Minibinder design against a clostridial DUF6664 protein

The target was a DUF6664 domain-containing protein from Clostridia, or possibly one domain of it. The site was a largely helical surface, rich in charged and polar residues, with an adjoining loop.

Target sequence: MEENCSIKLFESDLESMLSQVLAKARSRDEKLKAAKEKAVELKHQNETINDVLDLEKPASLTEEECKLLIKYLLAENNVVLEEYRICYMRGLMDGMKIKKIVE

Starting minibinder, 91 residues: SEKLRRLRALRKLALEAMRRFLIAKENGDEEAAAEQLETGREIVELLREVDPGIAERIEEAAKKDKGYGFLKAMLEVIDEVIAEEEEAAAQ

This is the structural model for those sequences.
């Protein structure tokens, strides 16, 4: 279980910076854009799945709805992997800029 | 700029509404969760005062999303607009 005080401080600055990086990437990075569009398309194919994923209400799912949910979870994982790549590349670039300033 | 300052303030409120929504759902507090969705809708109206186009983008992005998806779409659009405004200011 995480301790609350130091996590809050780091999360506020880093979250804001990374959110801006990803906001730019959503329209400029073709792989992230495609992954996000696929996940949204799957989420919106079925109202019951959409409601569950939106935390509107619990529901009993049919086997076909469970298959759709599995496809959505796989697509959402791809979105996260693309986001990891983009954030890592930004961190690498920022590190190079800091090294250049300190030298 | 004045616009960026307002957008950043509204972003903080939107993030807090999302946090409180998730906590309410975790606790099974449906009334508190509904209150945070109402807060989200109020934030959209404040964004409309900043720029009606922002509110329209959120409404389009979230037209099929009523709960968590609405709050997430709102945050994503706000961040996209902030990025656009910062890029325009840098030119």
């Amino acid at each position: 279980m995480e301790e609350n005080c130091s996590i809050k401080l780091f999360e506020s600055d880093l979250e804001s910076m990374l959110s801006q990086v990803l906001a730019k990437a959503r329209s400029r990075d073709e792989k992230l854009k495609a992954a996000k569009e696929k996940a949204v398309e799957l989420k919106h194919q079925n109202e019951t799945i959409n409601d569950v994923l939106d935390l509107e209400k619990p529901a009993s799912l049919t086997e076909e709805e469970c298959k759709l949910l599995i496809k959505y979870l796989l697509a959402e994982n791809n979105v996260v992997l693309e986001e990891y790549r983009i954030c890592y590349m930004r961190g690498l670039m920022d590190g190079m800029k800091i090294k250049k300033i300190v030298e | 700029s004045e616009k960026l300052r307002r957008l950043r303030a509204l972003r903080k409120l939107a993030l807090e509404a999302m946090r409180r929504f998730l906590i309410a759902k975790e606790n099974g507090d449906e009334e508190a969760a509904a209150e945070q969705l109402e807060t989200g809708r109020e934030i959209v109206e404040l964004l409309r005062e900043v720029d009606p186009g922002i509110a329209e983008r959120i409404e389009e992005a979230a037209k099929k999303d009523k709960g968590y998806g609405f709050l997430k779409a709102m945050l994503e659009v706000i961040d996209e607009v902030i990025a656009e405004e910062e890029e325009a200011a840098a030119q």

Binder helix 4 ran past target Q20 and the basic K24, R26, R28 and K36. Its first turn and the preceding loop met the target between K43 and E56, while helix 1 reached target E15, S19 and L55. None of these binders was made or assayed; all structures and binding effects are predictions. Each variant was built on and compared with the template, the best design up to that point.

The substitutions I82E and A83D ranked far worse than the starting design. Binder I82 and A83 had rested against target Q20 and K24, respectively. With carboxylates at both positions, the binder could not be placed reliably, so its new contacts were unknown.

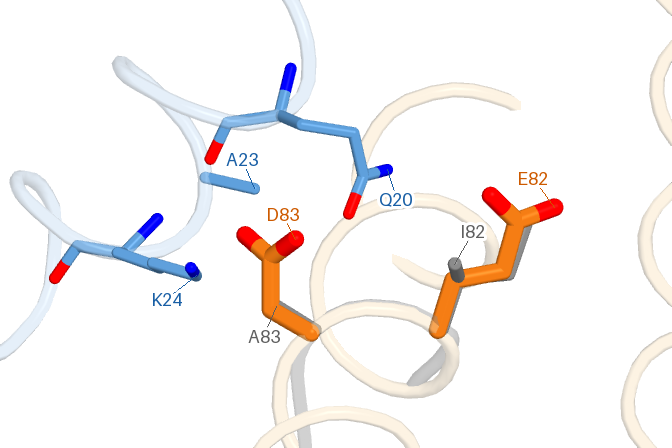
A83D and I82E overlaid on the earlier pose near target Q20, A23 and K24, with old side chains gray, new ones orange and target residues blue. In every panel, a dashed line is a polar contact in that particular model; the text counts only contacts that most of the models share.

With G69L and I82K, predicted affinity fell. The backbone of binder G69 had hydrogen-bonded to target D54, and I82 had touched target Q20. Leucine may have crowded that close backbone approach, but there was no dependable pose to check this against.

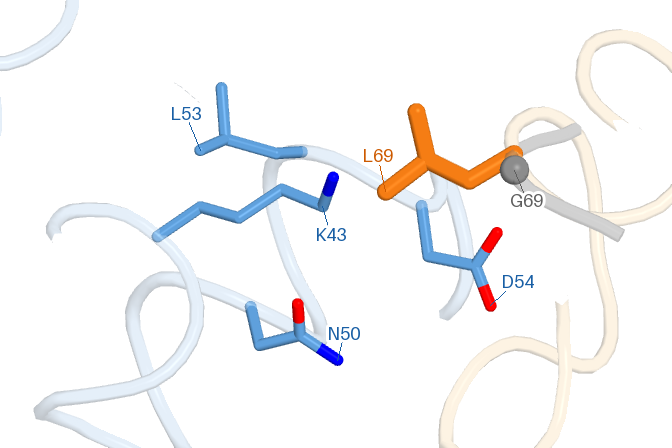
G69L near target K43, N50, L53 and D54.

R11I with D79K was predicted to be strongly deleterious. Binder R11 had paired with target E15 and hydrogen-bonded to S19, while binder D79 had hydrogen-bonded to target Q20. An isoleucine side chain cannot make such polar contacts, and lysine reversed the charge at 79. The resulting binding mode was uncertain.

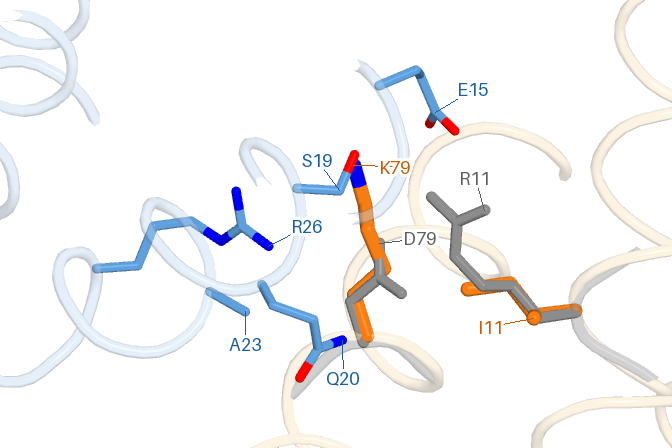
D79K and R11I overlaid on the earlier pose near target E15, S19 and Q20.

D65E and G67S were expected to enhance affinity greatly, and this variant became the template. Like the aspartate, binder E65 formed a salt bridge with target K43 and a hydrogen bond with H44. Glycine had bonded to target E56 through its backbone, whereas serine offered a hydroxyl. Binder K66 also gained a salt bridge to target E47 and contact with E56, although binder Y68 and G69 gave up some contact with target D54. Better engagement of the target's glutamates may explain the gain, but neither substitution was tried alone.

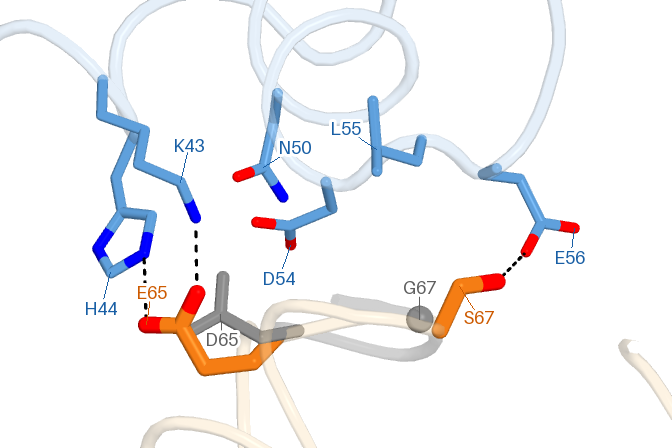
D65E and G67S near target K43, H44, D54 and E56.

Predicted affinity dropped sharply with F21E and L22S. Binder F21 had lain against target L55, with binder L22 just brushing it. No reliable complex emerged, plausibly because polar side chains made poor cover for this hydrophobic spot.

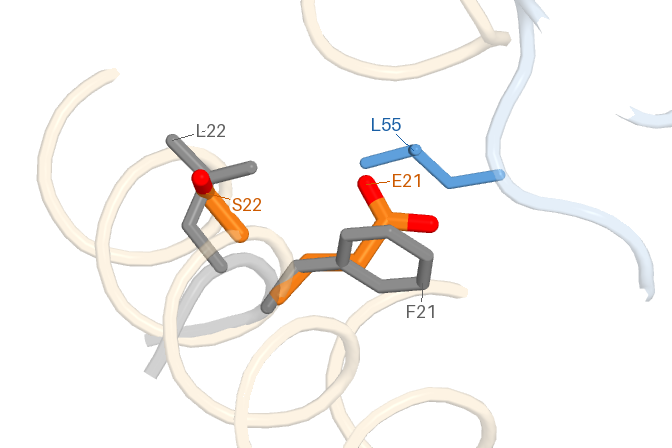
F21E and L22S overlaid on the earlier pose beside target L55.

The variant carrying R20N, E31A, E35Q and L46E ranked better and became the template. These positions in binder helices 1 and 2 had no persistent contact with the target before or after, so the interface did not explain the improvement.

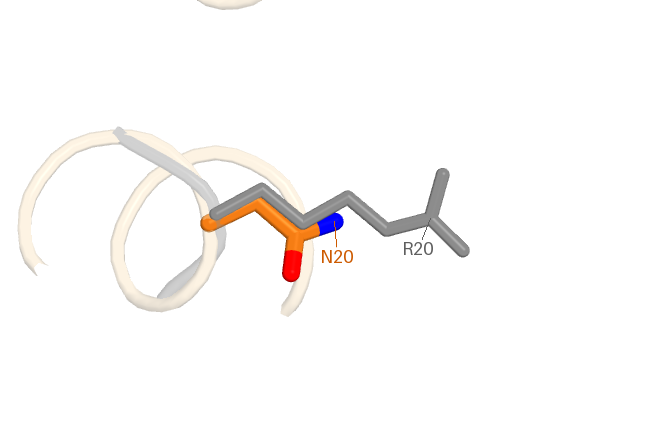
R20N, with no target residue near enough to draw.

M18K and E26Q, in helix 1, raised predicted affinity and were carried forward. Neither position engaged the target steadily in either form. Elsewhere, binder K66 and Y68 settled against target D54, and binder K72 no longer sat near the like charge of target K36, suggesting an indirect benefit.

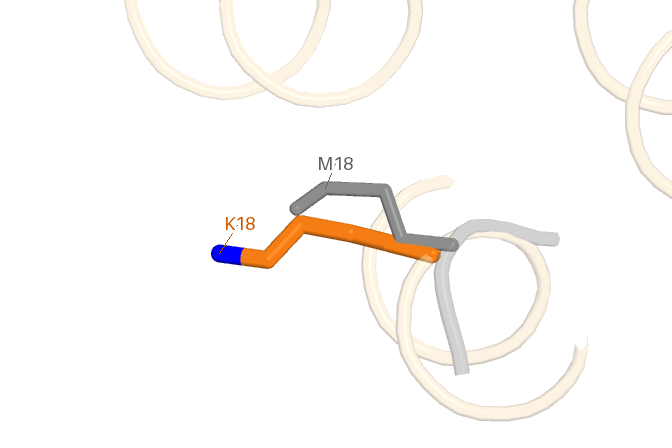
M18K, with no target residue near enough to draw.

Together, R11N, K25V, E65Y and I82Q ranked far worse. The pose shifted, the salt bridges from binder positions 11 and 65 to target E15 and K43 disappeared, and binder 79 and 82 let go of target Q20. Binder V25 now met target V52 and L61 in place of L55, and binder Y65 met target E56, apparently a poor exchange.

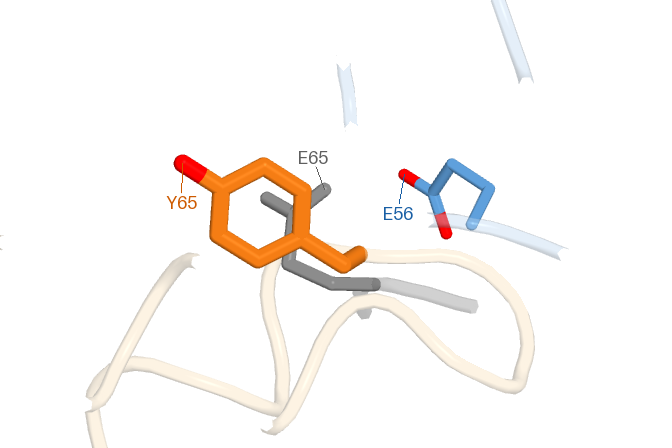
E65Y near target E56, with the old binder overlaid on the new pose.

E76R plus A83D was expected to reduce affinity greatly. Binder E76 had leaned on target R26 and paired with K36; arginine, presumably repelled there, held neither. Binder D83 found a salt bridge to target R28, but both it and binder D79 lost their hydrogen bonding to target Q20.

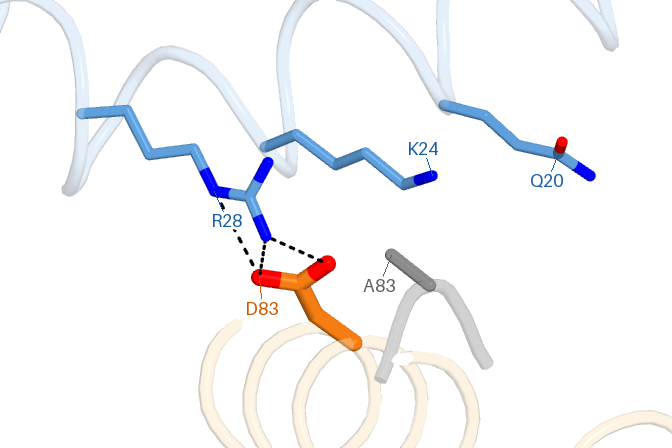
A83D near target Q20, K24 and R28.

The combination of F21Y, K64T, E76D and I82A was far inferior by the score. Binder Y21 still covered target L55, and binder D76 paired with target R26 instead of K36. Binder T64 kept the backbone bond to target N50 but not the contact with H44. Binder A82 fell short of target Q20, which also lost its hydrogen bonds to binder D79 and A83. The shorter side chains may have loosened both ends of the interface.

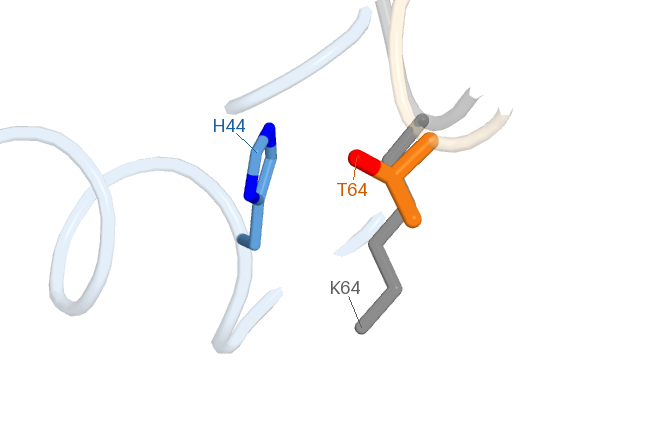
K64T beside target H44.

L15K with S67K ranked worse. Binder K15 made a salt bridge to target E15, which leucine had only grazed. However, binder K67 lay against target E56 without serine's hydrogen bonds, and binder D79 lost its backbone bond to target Q20. These losses seemingly outweighed the new charge pair.

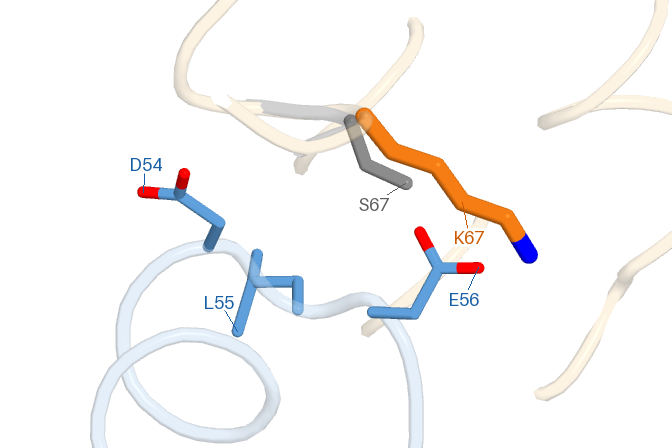
S67K near target D54, L55 and E56.

For R11Y, E65K, D79L and E87Q, predicted affinity fell steeply. Binder positions 11, 65 and 87 lost their salt bridges to target E15, K43 and R28, respectively. Binder L79 traded hydrogen bonding to target Q20 for packing against S19 and A23. Polar pairing was thus stripped from across the site, a likely cause of the decline.

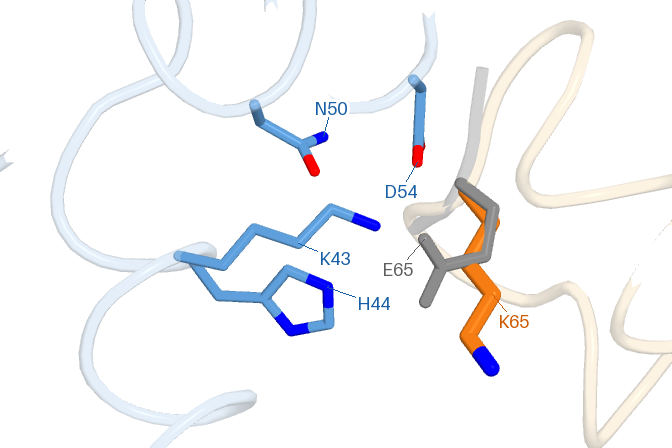
E65K near target K43, H44, N50 and D54.

R11K, K66R, I82L and A83L were predicted to be roughly neutral as a set, and the template was kept. Binder K11 hydrogen-bonded to target S16 and S19, while binder R19 took over the pairing with target E15. Binder R66 held target D51 but not E47. Binder L82 only skimmed target Q20, whereas binder L83 nestled against target Q20, A23 and K24. With charge and hydrophobic character conserved, gains and losses appeared to cancel.

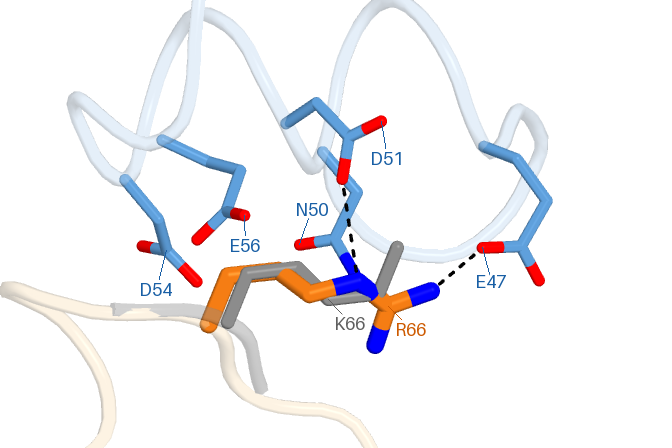
K66R near target E47, D51, D54 and E56.

A variant with L22H, G53E, K66D and Y68F ranked far worse. Binder H22 and E53 made no lasting target contact, and F68 reproduced tyrosine's contacts with target D54 and L55. Binder D66 lost lysine's salt bridges and put negative charge beside target D51, D54 and E56. That repulsion was the likeliest explanation, though no variant isolated it.

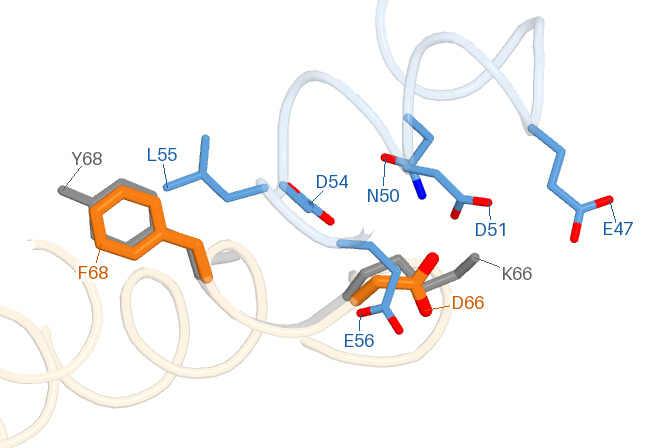
K66D and Y68F near target E47, D51, D54, L55 and E56.

S67I and A83E were predicted to be strongly deleterious. Lacking a hydroxyl, binder I67 hydrogen-bonded to target E56 only through its backbone, and neighboring Y68 lost its backbone bond to target D54. Binder E83 gained a salt bridge to target K24, but target Q20 lost its hydrogen bonds to binder positions 79 and 83.

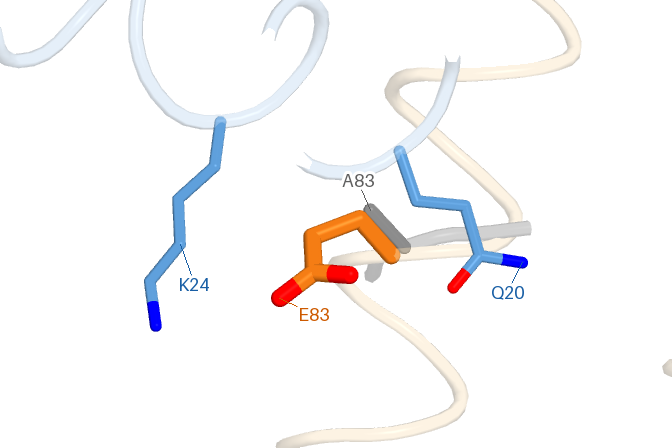
A83E near target Q20 and K24.

R11S combined with E65I was far inferior by the score. Neither new side chain could sustain the former salt bridges to target E15 and K43, and binder K64, K66 and Y68 lost packing against target H44 or D54. Binder R19 picked up target E15, apparently without making up the difference.

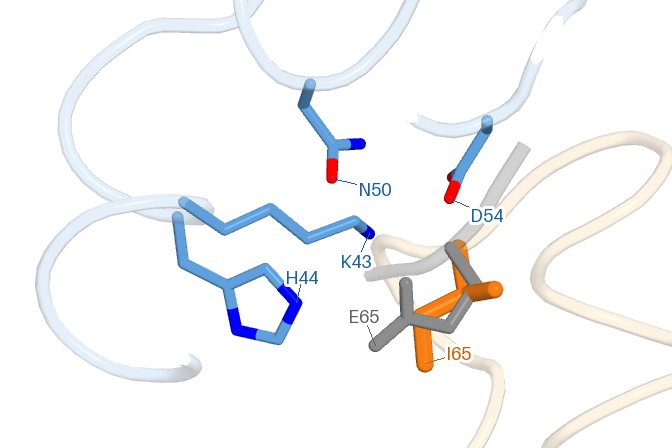
E65I near target K43, H44, N50 and D54.

With S67G and A83D, predicted affinity fell a long way. Glycine at binder 67 left only glancing contact with target D54 and E56. Binder D83 paired with target R28 in place of alanine's contacts with Q20 and K24. The side chains of binder D79 and E80 also lost their bonds to target Q20 and R26, so either end of helix 4 may have contributed.

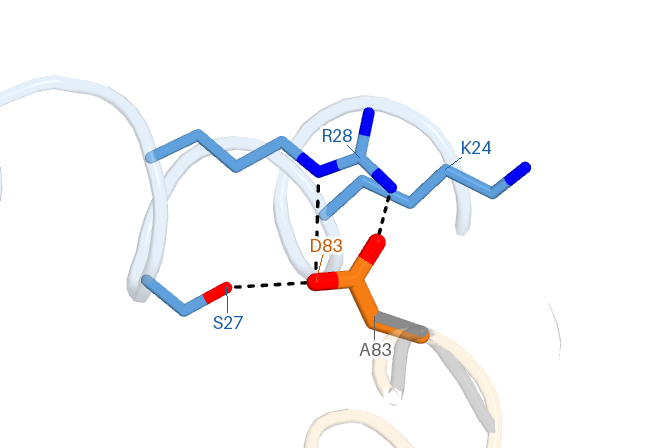
A83D near target K24, S27 and R28, with the old binder overlaid on the new pose.

The best design overall carried M18K, R20N, E26Q, E31A, E35Q, L46E, D65E and G67S. It ranked far better than the start, and its interface was predicted with confidence.

Final sequence: SEKLRRLRALRKLALEAKRNFLIAKQNGDEAAAAQQLETGREIVEELREVDPGIAERIEEAAKKEKSYGFLKAMLEVIDEVIAEEEEAAAQ

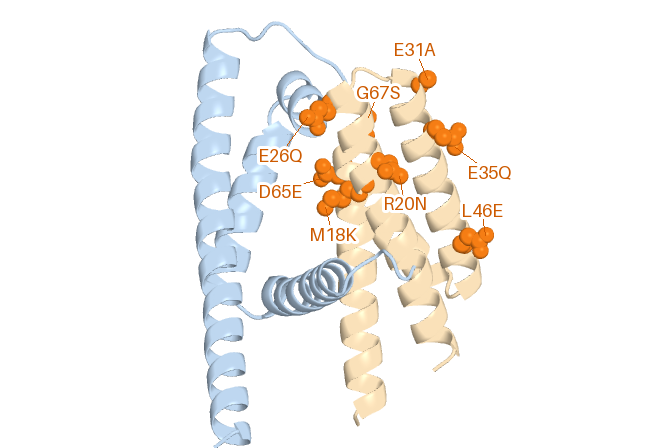
The final complex, with the target pale blue, the binder pale orange and side chains that differ from the start as orange spheres.

Because substitutions always came in groups, preferences at single positions were inferred. Around the loop, the predictions favored glutamate at binder 65 for target K43 and H44, a positive side chain at 66 for the acidic patch around target D51, and serine at 67 for target E56. They also favored aromatic residues at binder 21 and 68 over target L55, and a basic residue at binder 11 near target E15 and S19.

Along binder helix 4, the favored pattern was glutamate at 76, 80 and 87 facing target K36, R26 and R28, with aspartate at 79 and nonpolar residues at 82 and 83 around target Q20. The predictions argued against reversing charges at the interface, losing the hydroxyl at 67, or placing an acid at 83, which appeared only in far worse variants even when it gained a salt bridge.